Editing a minibinder against a Pseudomonas protein

The target is a putative phage abortive infection protein from an unclassified Pseudomonas.

Target sequence: MYSLFRFIDDVEITQKKHLGAVVRSLLSNHELVFIFYNCLSEKGRKFNRFAIEYALFDNLDVELLLNKMHVVHADRATLGGNKVALSLYEVR

Starting binder sequence: SLREKLRRFREIVREISKYLGEEKRKELLSNFESVAEIIMPDLSEEEQEELRDFLKSIRKILA

Computed backbone of the complex, before any changes:
């Protein structure tokens, strides 16, 4: 919960280099889902570069999404190495 | 189920709202309202009602 609070509340924290790995290690699966949906929003899209740089969604469990096909709304680059999410992206 | 997943989302929103100032709470609400518009067409009528109820709930939490 603390890491999610820092991610959402303070853009300066997420923009500071080298903190992404710490944030990623502290996020639960449900917090990753929450961040995923926030990144779909117009203002939350500014965090896409952070998600790509730190591979935040490599471990995203698509079964925890409200609907697993919602991955198709994401920028493909943010899905990183998440093969399950990318396979759903191709099927659309 | 969607209802259970939205319940979890609501609890997350409730917890982080304790750490957010007014500006960040408004931004978070605006973000979720935007996302709801994106995903609403993918949902059944029953699921859309669940999402609308969720939005009403977090609107109160984040107000």
């Amino acid at each position: 919960m603390y890491s999610l609070f820092r991610f959402i509340d303070d853009v300066e924290i997420t923009q500071k280099k080298h903190l992404g790995a710490v944030v990623r290690s502290l996020l639960s699966n449900h917090e990753l889902v929450f961040i995923f949906y926030n990144c779909l929003s117009e203002k939350g899209r500014k965090f896409n570069r952070f998600a790509i740089e730190y591979a935040l969604f490599d471990n995203l469990d698509v079964e925890l999404l409200l609907n697993k096909m919602h991955v198709v709304h994401a920028d493909r680059a943010t899905l990183g190495g998440n093969k399950v999410a990318l396979s759903l992206y191709e099927v659309r | 189920s969607l209802r259970e997943k939205l319940r979890r989302f609501r609890e997350i929103v409730r917890e982080i709202s304790k750490y957010l100032g007014e500006e960040k709470r408004k931004e978070l609400l605006s973000n979720f309202e935007s996302v709801a518009e994106i995903i609403m067409p993918d949902l059944s009528e029953e699921e859309q009602e669940e999402l609308r109820d969720f939005l009403k709930s977090i609107r109160k939490i984040l107000a």

Every structure and binding outcome here is computed from a model, not measured.

The first variant makes the binder edits I12D, Y19H, N31K and I38F. Originally, I12 rests against target H30 and F34, Y19 against target F5 and I38 against target H73, while N31 hydrogen-bonds to target N38 and touches S41. With these edits, predicted binding comes out far weaker than for the starting design, which remains the current lead. The model finds no reliable pose. Placing a charged aspartate against target F34 may be costly, but any of the edits could contribute.

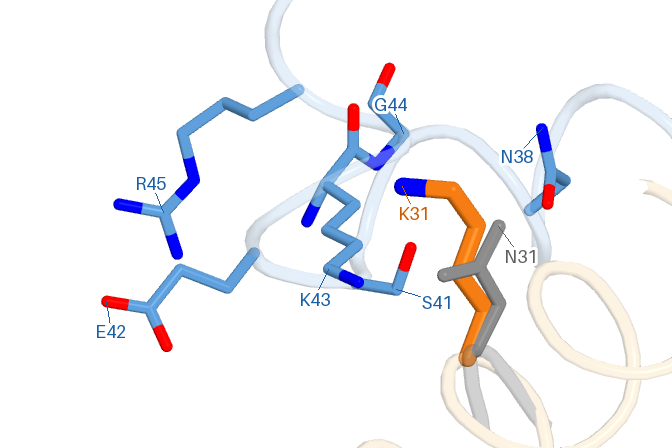
N31K, laid onto the starting pose near target N38 and S41, with the old side chain gray, the new one orange and target residues blue. These views use one predicted model apiece and draw its polar contacts as dashes; the description keeps to bonds found in a majority of the models.

Next come K5L, F9M, I12E and E27N. K5 hydrogen-bonds to the backbone of target E63 and L65, F9 sits among target V33, Y37 and L66, I12 covers target H30 and F34, and E27 forms a salt bridge with target K46. These edits are expected to lower affinity sharply. The pose is uncertain, but leucine cannot make lysine's side-chain hydrogen bonds, and position 12 again acquires a charge.

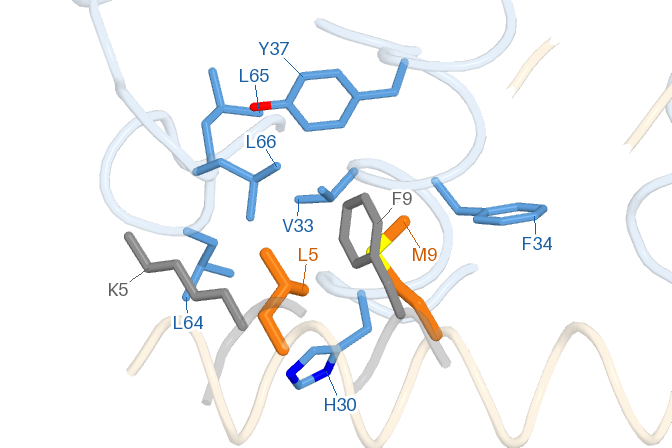
K5L and F9M, with target V33, Y37, L65 and L66.

Another variant combines F9L, E15F, Y19V and I39H. F9 touches the target patch around Y37, while E15, Y19 and I39 touch target M1, F5 and H70, respectively. Modelled binding is severely impaired. With no dependable pose, the contacts cannot tell us which edit is responsible.

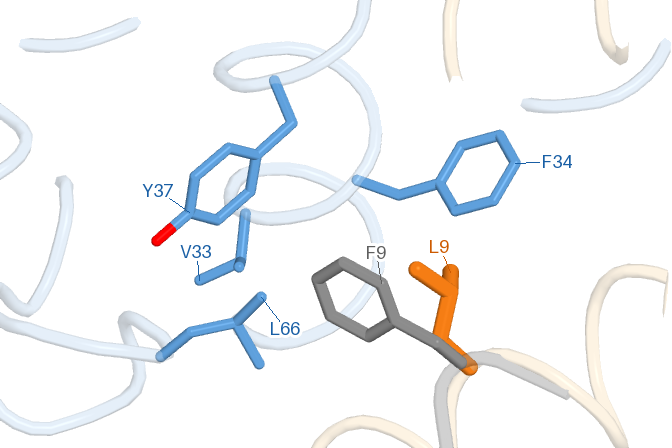
F9L, laid onto the starting pose beside target V33, F34, Y37 and L66.

L2Q and E15I both change the binder's first helix, where L2 leans on target L66 and E15 on target M1. Owing to this pair, the complex is predicted to weaken. The new contacts are unresolved, though polar glutamine may be a poor partner for the target's leucine.

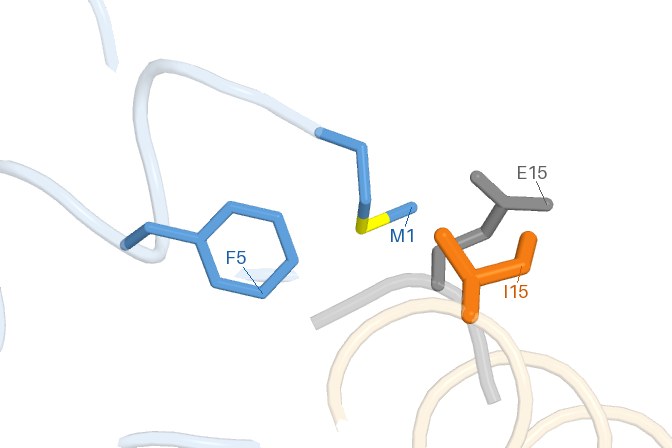
E15I, with target M1 and F5.

I16N and K24E alter an isoleucine lying against target M1 and L4 and a lysine that hydrogen-bonds to the backbone of target D9. Computationally, this variant binds unfavorably compared with the current lead. Its placement is unclear, but lost hydrophobic contact and repulsion between the new glutamate and target D9 are both plausible costs.

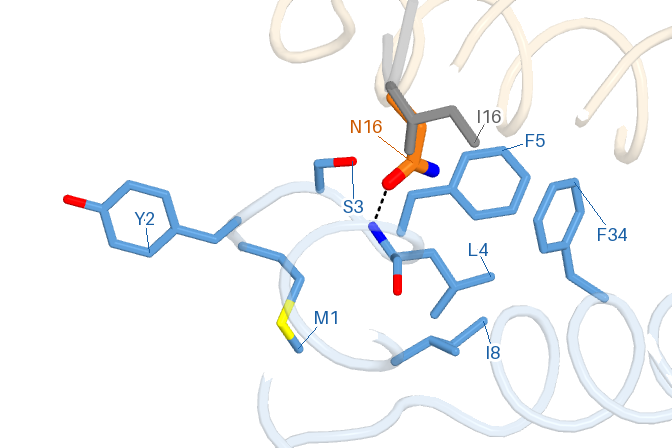
I16N, with target M1, L4, F5 and F34.

The next edits are R8M, V13A, E27V and L43I. R8 hydrogen-bonds to target H30, V13 touches target F34, E27 pairs with target K46, and L43, in a loop, grazes target H70. Predicted binding comes out far weaker than for the current lead, and no trustworthy pose emerges. One possibility is that alanine at position 13 is too short to cover target F34.

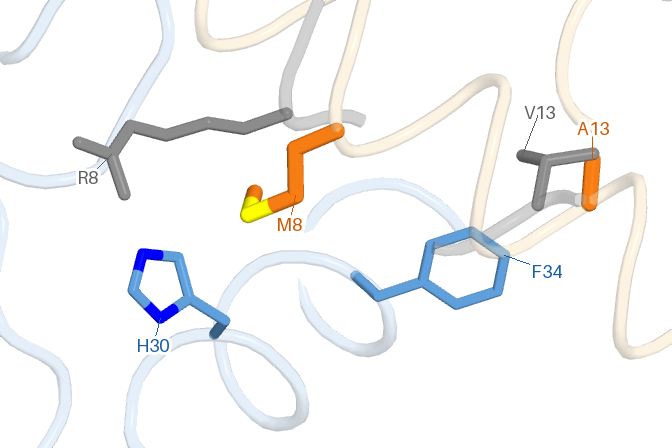
R8M and V13A, with target H30 and F34.

L2V shortens the residue beside target L66, while S57E changes a third-helix serine with no lasting target contact. Together they are expected to raise affinity greatly, and this variant becomes the current lead. V2 still touches target L66, and E57 stays out of the interface. Elsewhere, F9 gains contact with target F34, I12 reaches target E31, and D42 forms a backbone hydrogen bond with target N67. The binder may be settling more snugly, although neither edit can be credited alone.

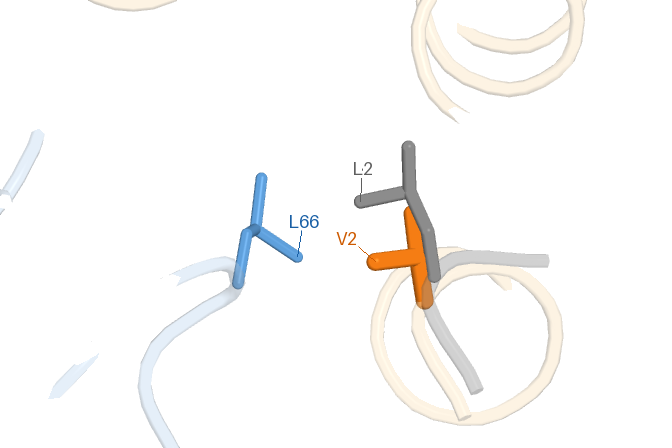
L2V beside target L66.

On that background, L6I and V13S change residues resting on target L66 and F34, respectively. Modelled binding is impaired. Both new side chains only brush their partners. V2 also loses target L66, and F9 and I16 lose target F34, with I16 touching target M1 instead. A differently branched side chain at 6 and a small polar one at 13 seem to loosen the first helix's hydrophobic fit.

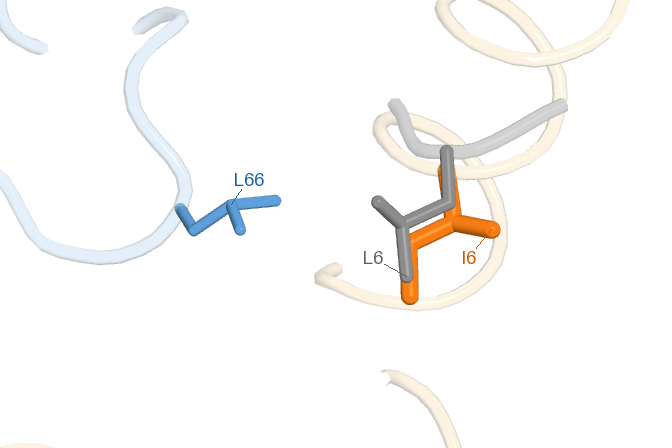
L6I beside target L66.

Now consider K5L, F32S, I39Y and D42L. K5 holds the target backbone at E63 and L65, F32 meets target F34, I39 lies against target Y37 and H70, and D42 hydrogen-bonds with target N67 and H73. Owing to these edits, the predicted complex weakens greatly. There is no reliable pose to inspect, but the leucines remove hydrogen-bonding groups and serine removes hydrophobic bulk, any of which could matter.

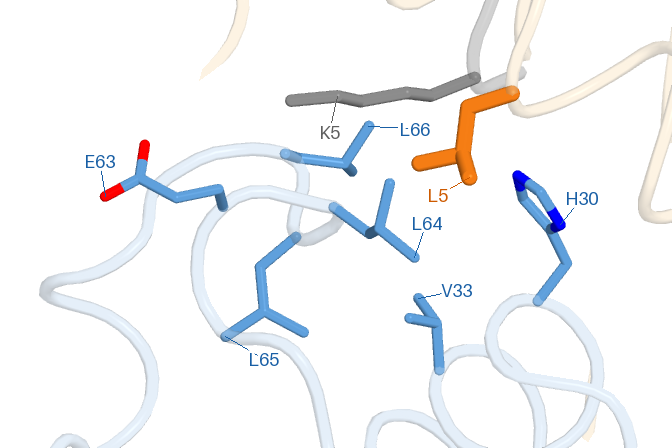
K5L, with target E63, L64, L65 and L66.

F9N and E15V replace the ring nestled among target V33, F34, Y37 and L66 and the glutamate beside target M1. Computationally, this variant binds much less favorably than the current lead. N9 retains only target F34, V15 still touches target M1, and R8 loses its hydrogen bond to target H30. A small, strongly polar amide probably suits this oily patch poorly, though E15V may contribute.

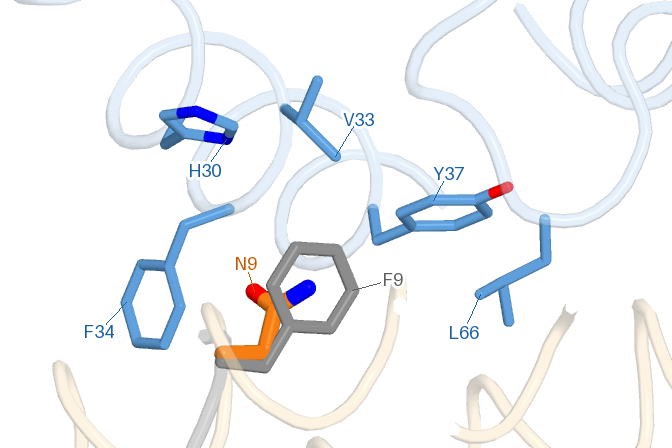
F9N, with target V33, F34, Y37 and L66.

L28Q and F32L lie in the second helix, where L28 only skims target F34 and N38 and F32 presses on target F34. Predicted binding comes out stronger than for the current lead, so both edits are carried forward. Q28 hydrogen-bonds to target N38 and touches target F5, while L32 keeps the contact with target F34. Y19 loses target F5, and E27 loses its salt bridge to target K46. The likely gain is a polar partner for the target's asparagine, though the edits are not tested separately.

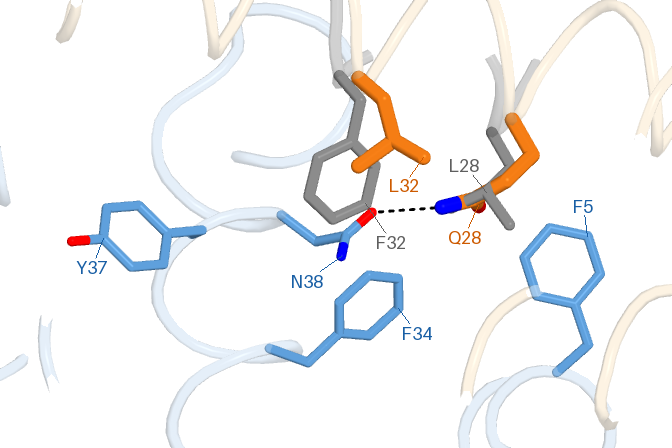
L28Q and F32L, with target F5, F34, Y37 and N38.

S30Q and I38L change a serine with no regular target contact and an isoleucine against target H73. They are expected to leave affinity about intact, and are not kept. Q30 remains unengaged, while L38 touches target L40 as well as H73. An extra contact evidently need not improve the prediction.

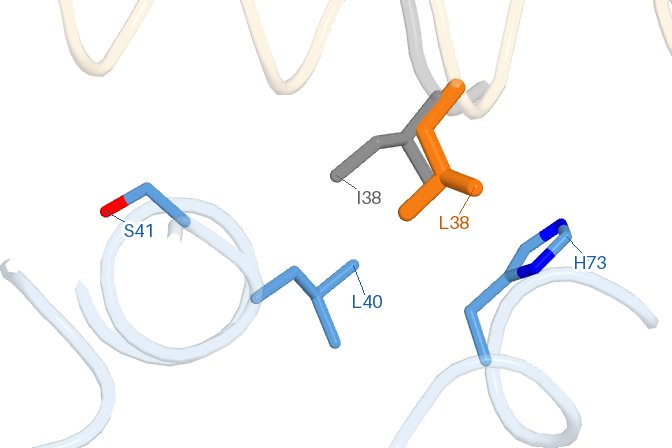
I38L, with target L40, S41 and H73.

R8V and Y19I replace the arginine hydrogen-bonded to target H30 and the tyrosine now touching target S3. Modelled binding is preserved, and the current lead stays. V8 rests on target H30 without a hydrogen bond, and I19 has no consistent partner. Neither lost interaction appears essential here.

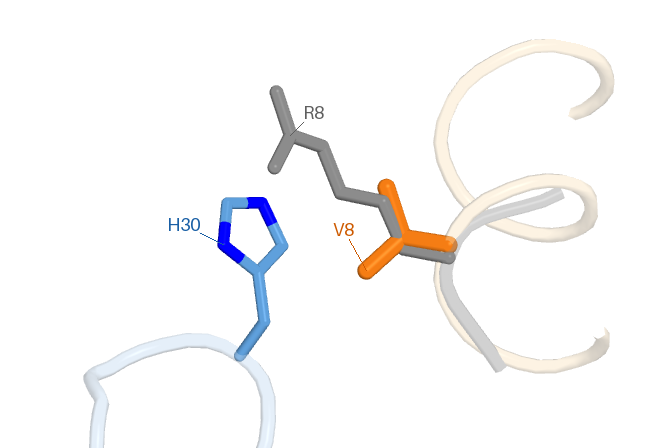
R8V beside target H30.

The next variant combines R8V, F9H, E15R and S34E. R8 bonds to target H30, F9 contacts target V33, F34, Y37 and L66, and E15 and S34 lightly touch target M1 and S41, respectively. Owing to these edits, the predicted complex strengthens, and this becomes the current lead. R15 lies against target M1 and forms a salt bridge with target E31. E34 touches target S41 and hydrogen-bonds to the backbone of target E42, despite their like charges. V8 keeps target H30, while H9 keeps only target V33 and F34. The new polar links may outweigh the reduced packing at position 9, but no edit is isolated.

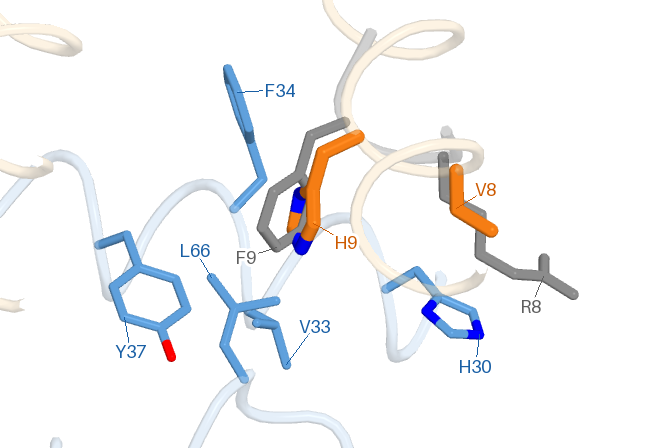
F9H and R8V, with target H30, V33, F34, Y37 and L66.

L6F, R15K, Y19F and I39V follow. L6 touches target L66, R15 engages target M1 and E31, Y19 has no stable partner, and I39 touches target Y37 and H70, with a backbone hydrogen bond to the latter. Computationally, the variant binds unfavorably compared with the current lead. K15 loses both partners, and V39 keeps its packing but not the hydrogen bond. F6 still meets target L66, but V2 and L43 no longer do, and F19 remains free. Lysine may lack arginine's reach, and phenylalanine may crowd its neighbors off target L66.

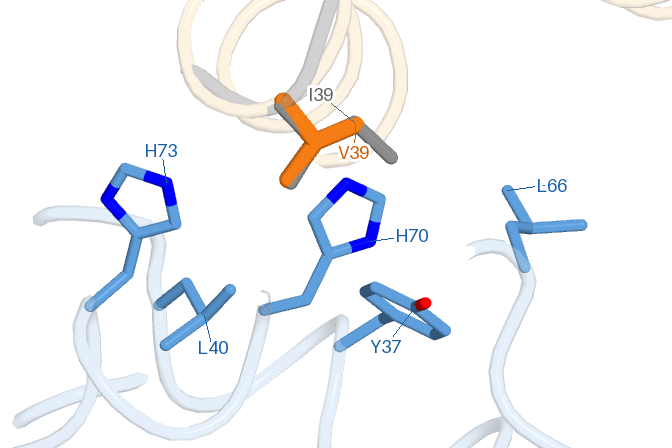
I39V, with target Y37, L40, H70 and H73.

V8A and H9L change the valine on target H30 and the histidine on target V33 and F34. Predicted binding comes out about equal to the current lead, which is retained. A8 still reaches target H30, and L9 touches only target F34. Both positions seem to have some latitude in this background.

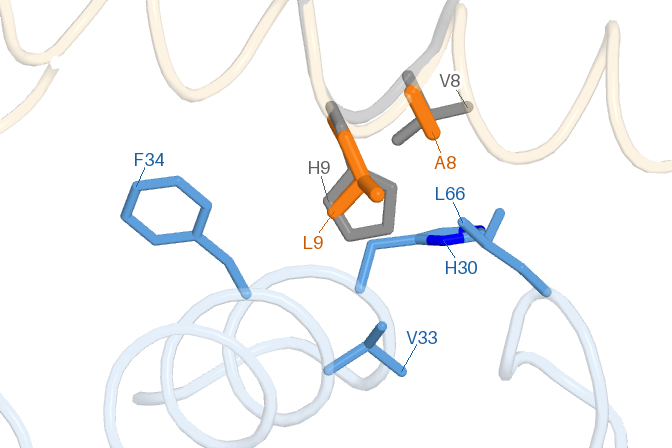
H9L and V8A, with target H30, V33, F34 and L66.

The best design overall carries L2V, R8V, F9H, E15R, L28Q, F32L, S34E and S57E, and is predicted to bind far better than the start, with a confidently modelled interface.

Final binder sequence: SVREKLRVHREIVRRISKYLGEEKRKEQLSNLEEVAEIIMPDLSEEEQEELRDFLKEIRKILA

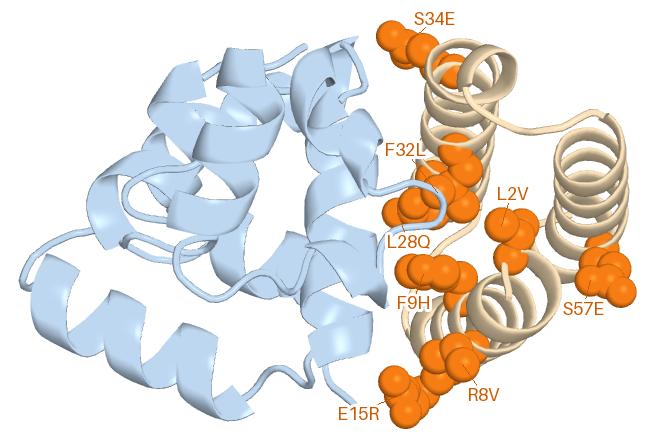
The whole final complex, with the target pale blue, the binder pale orange and side chains that differ from the start as orange spheres.

Against this target, the predictions favor hydrophobic coverage of three areas. Binder I12, V13, I16 and L32 surround target F34. Binder V2, L6 and L43 gather at target L66. Binder V35, I38 and I39 cover the surface formed by target Y37, L40, H70 and H73. Binder position 9 can hold phenylalanine, histidine or leucine in a suitable background, position 8 can be small, and position 19 need not touch the target.

Around that core, the predictions favor well-matched polar side chains: K5 for the target backbone at E63 and L65, R15 for target E31, K24 for target D9, Q28 for target N38, E34 for the backbone of target E42, and D42 for target H73. They disfavor variants with acids at binder positions 12 or 24, leucine at 5, isoleucine or phenylalanine at 6, asparagine at 9, or alanine or serine at 13. Each of those edits comes with others, so they are cautions rather than proven causes.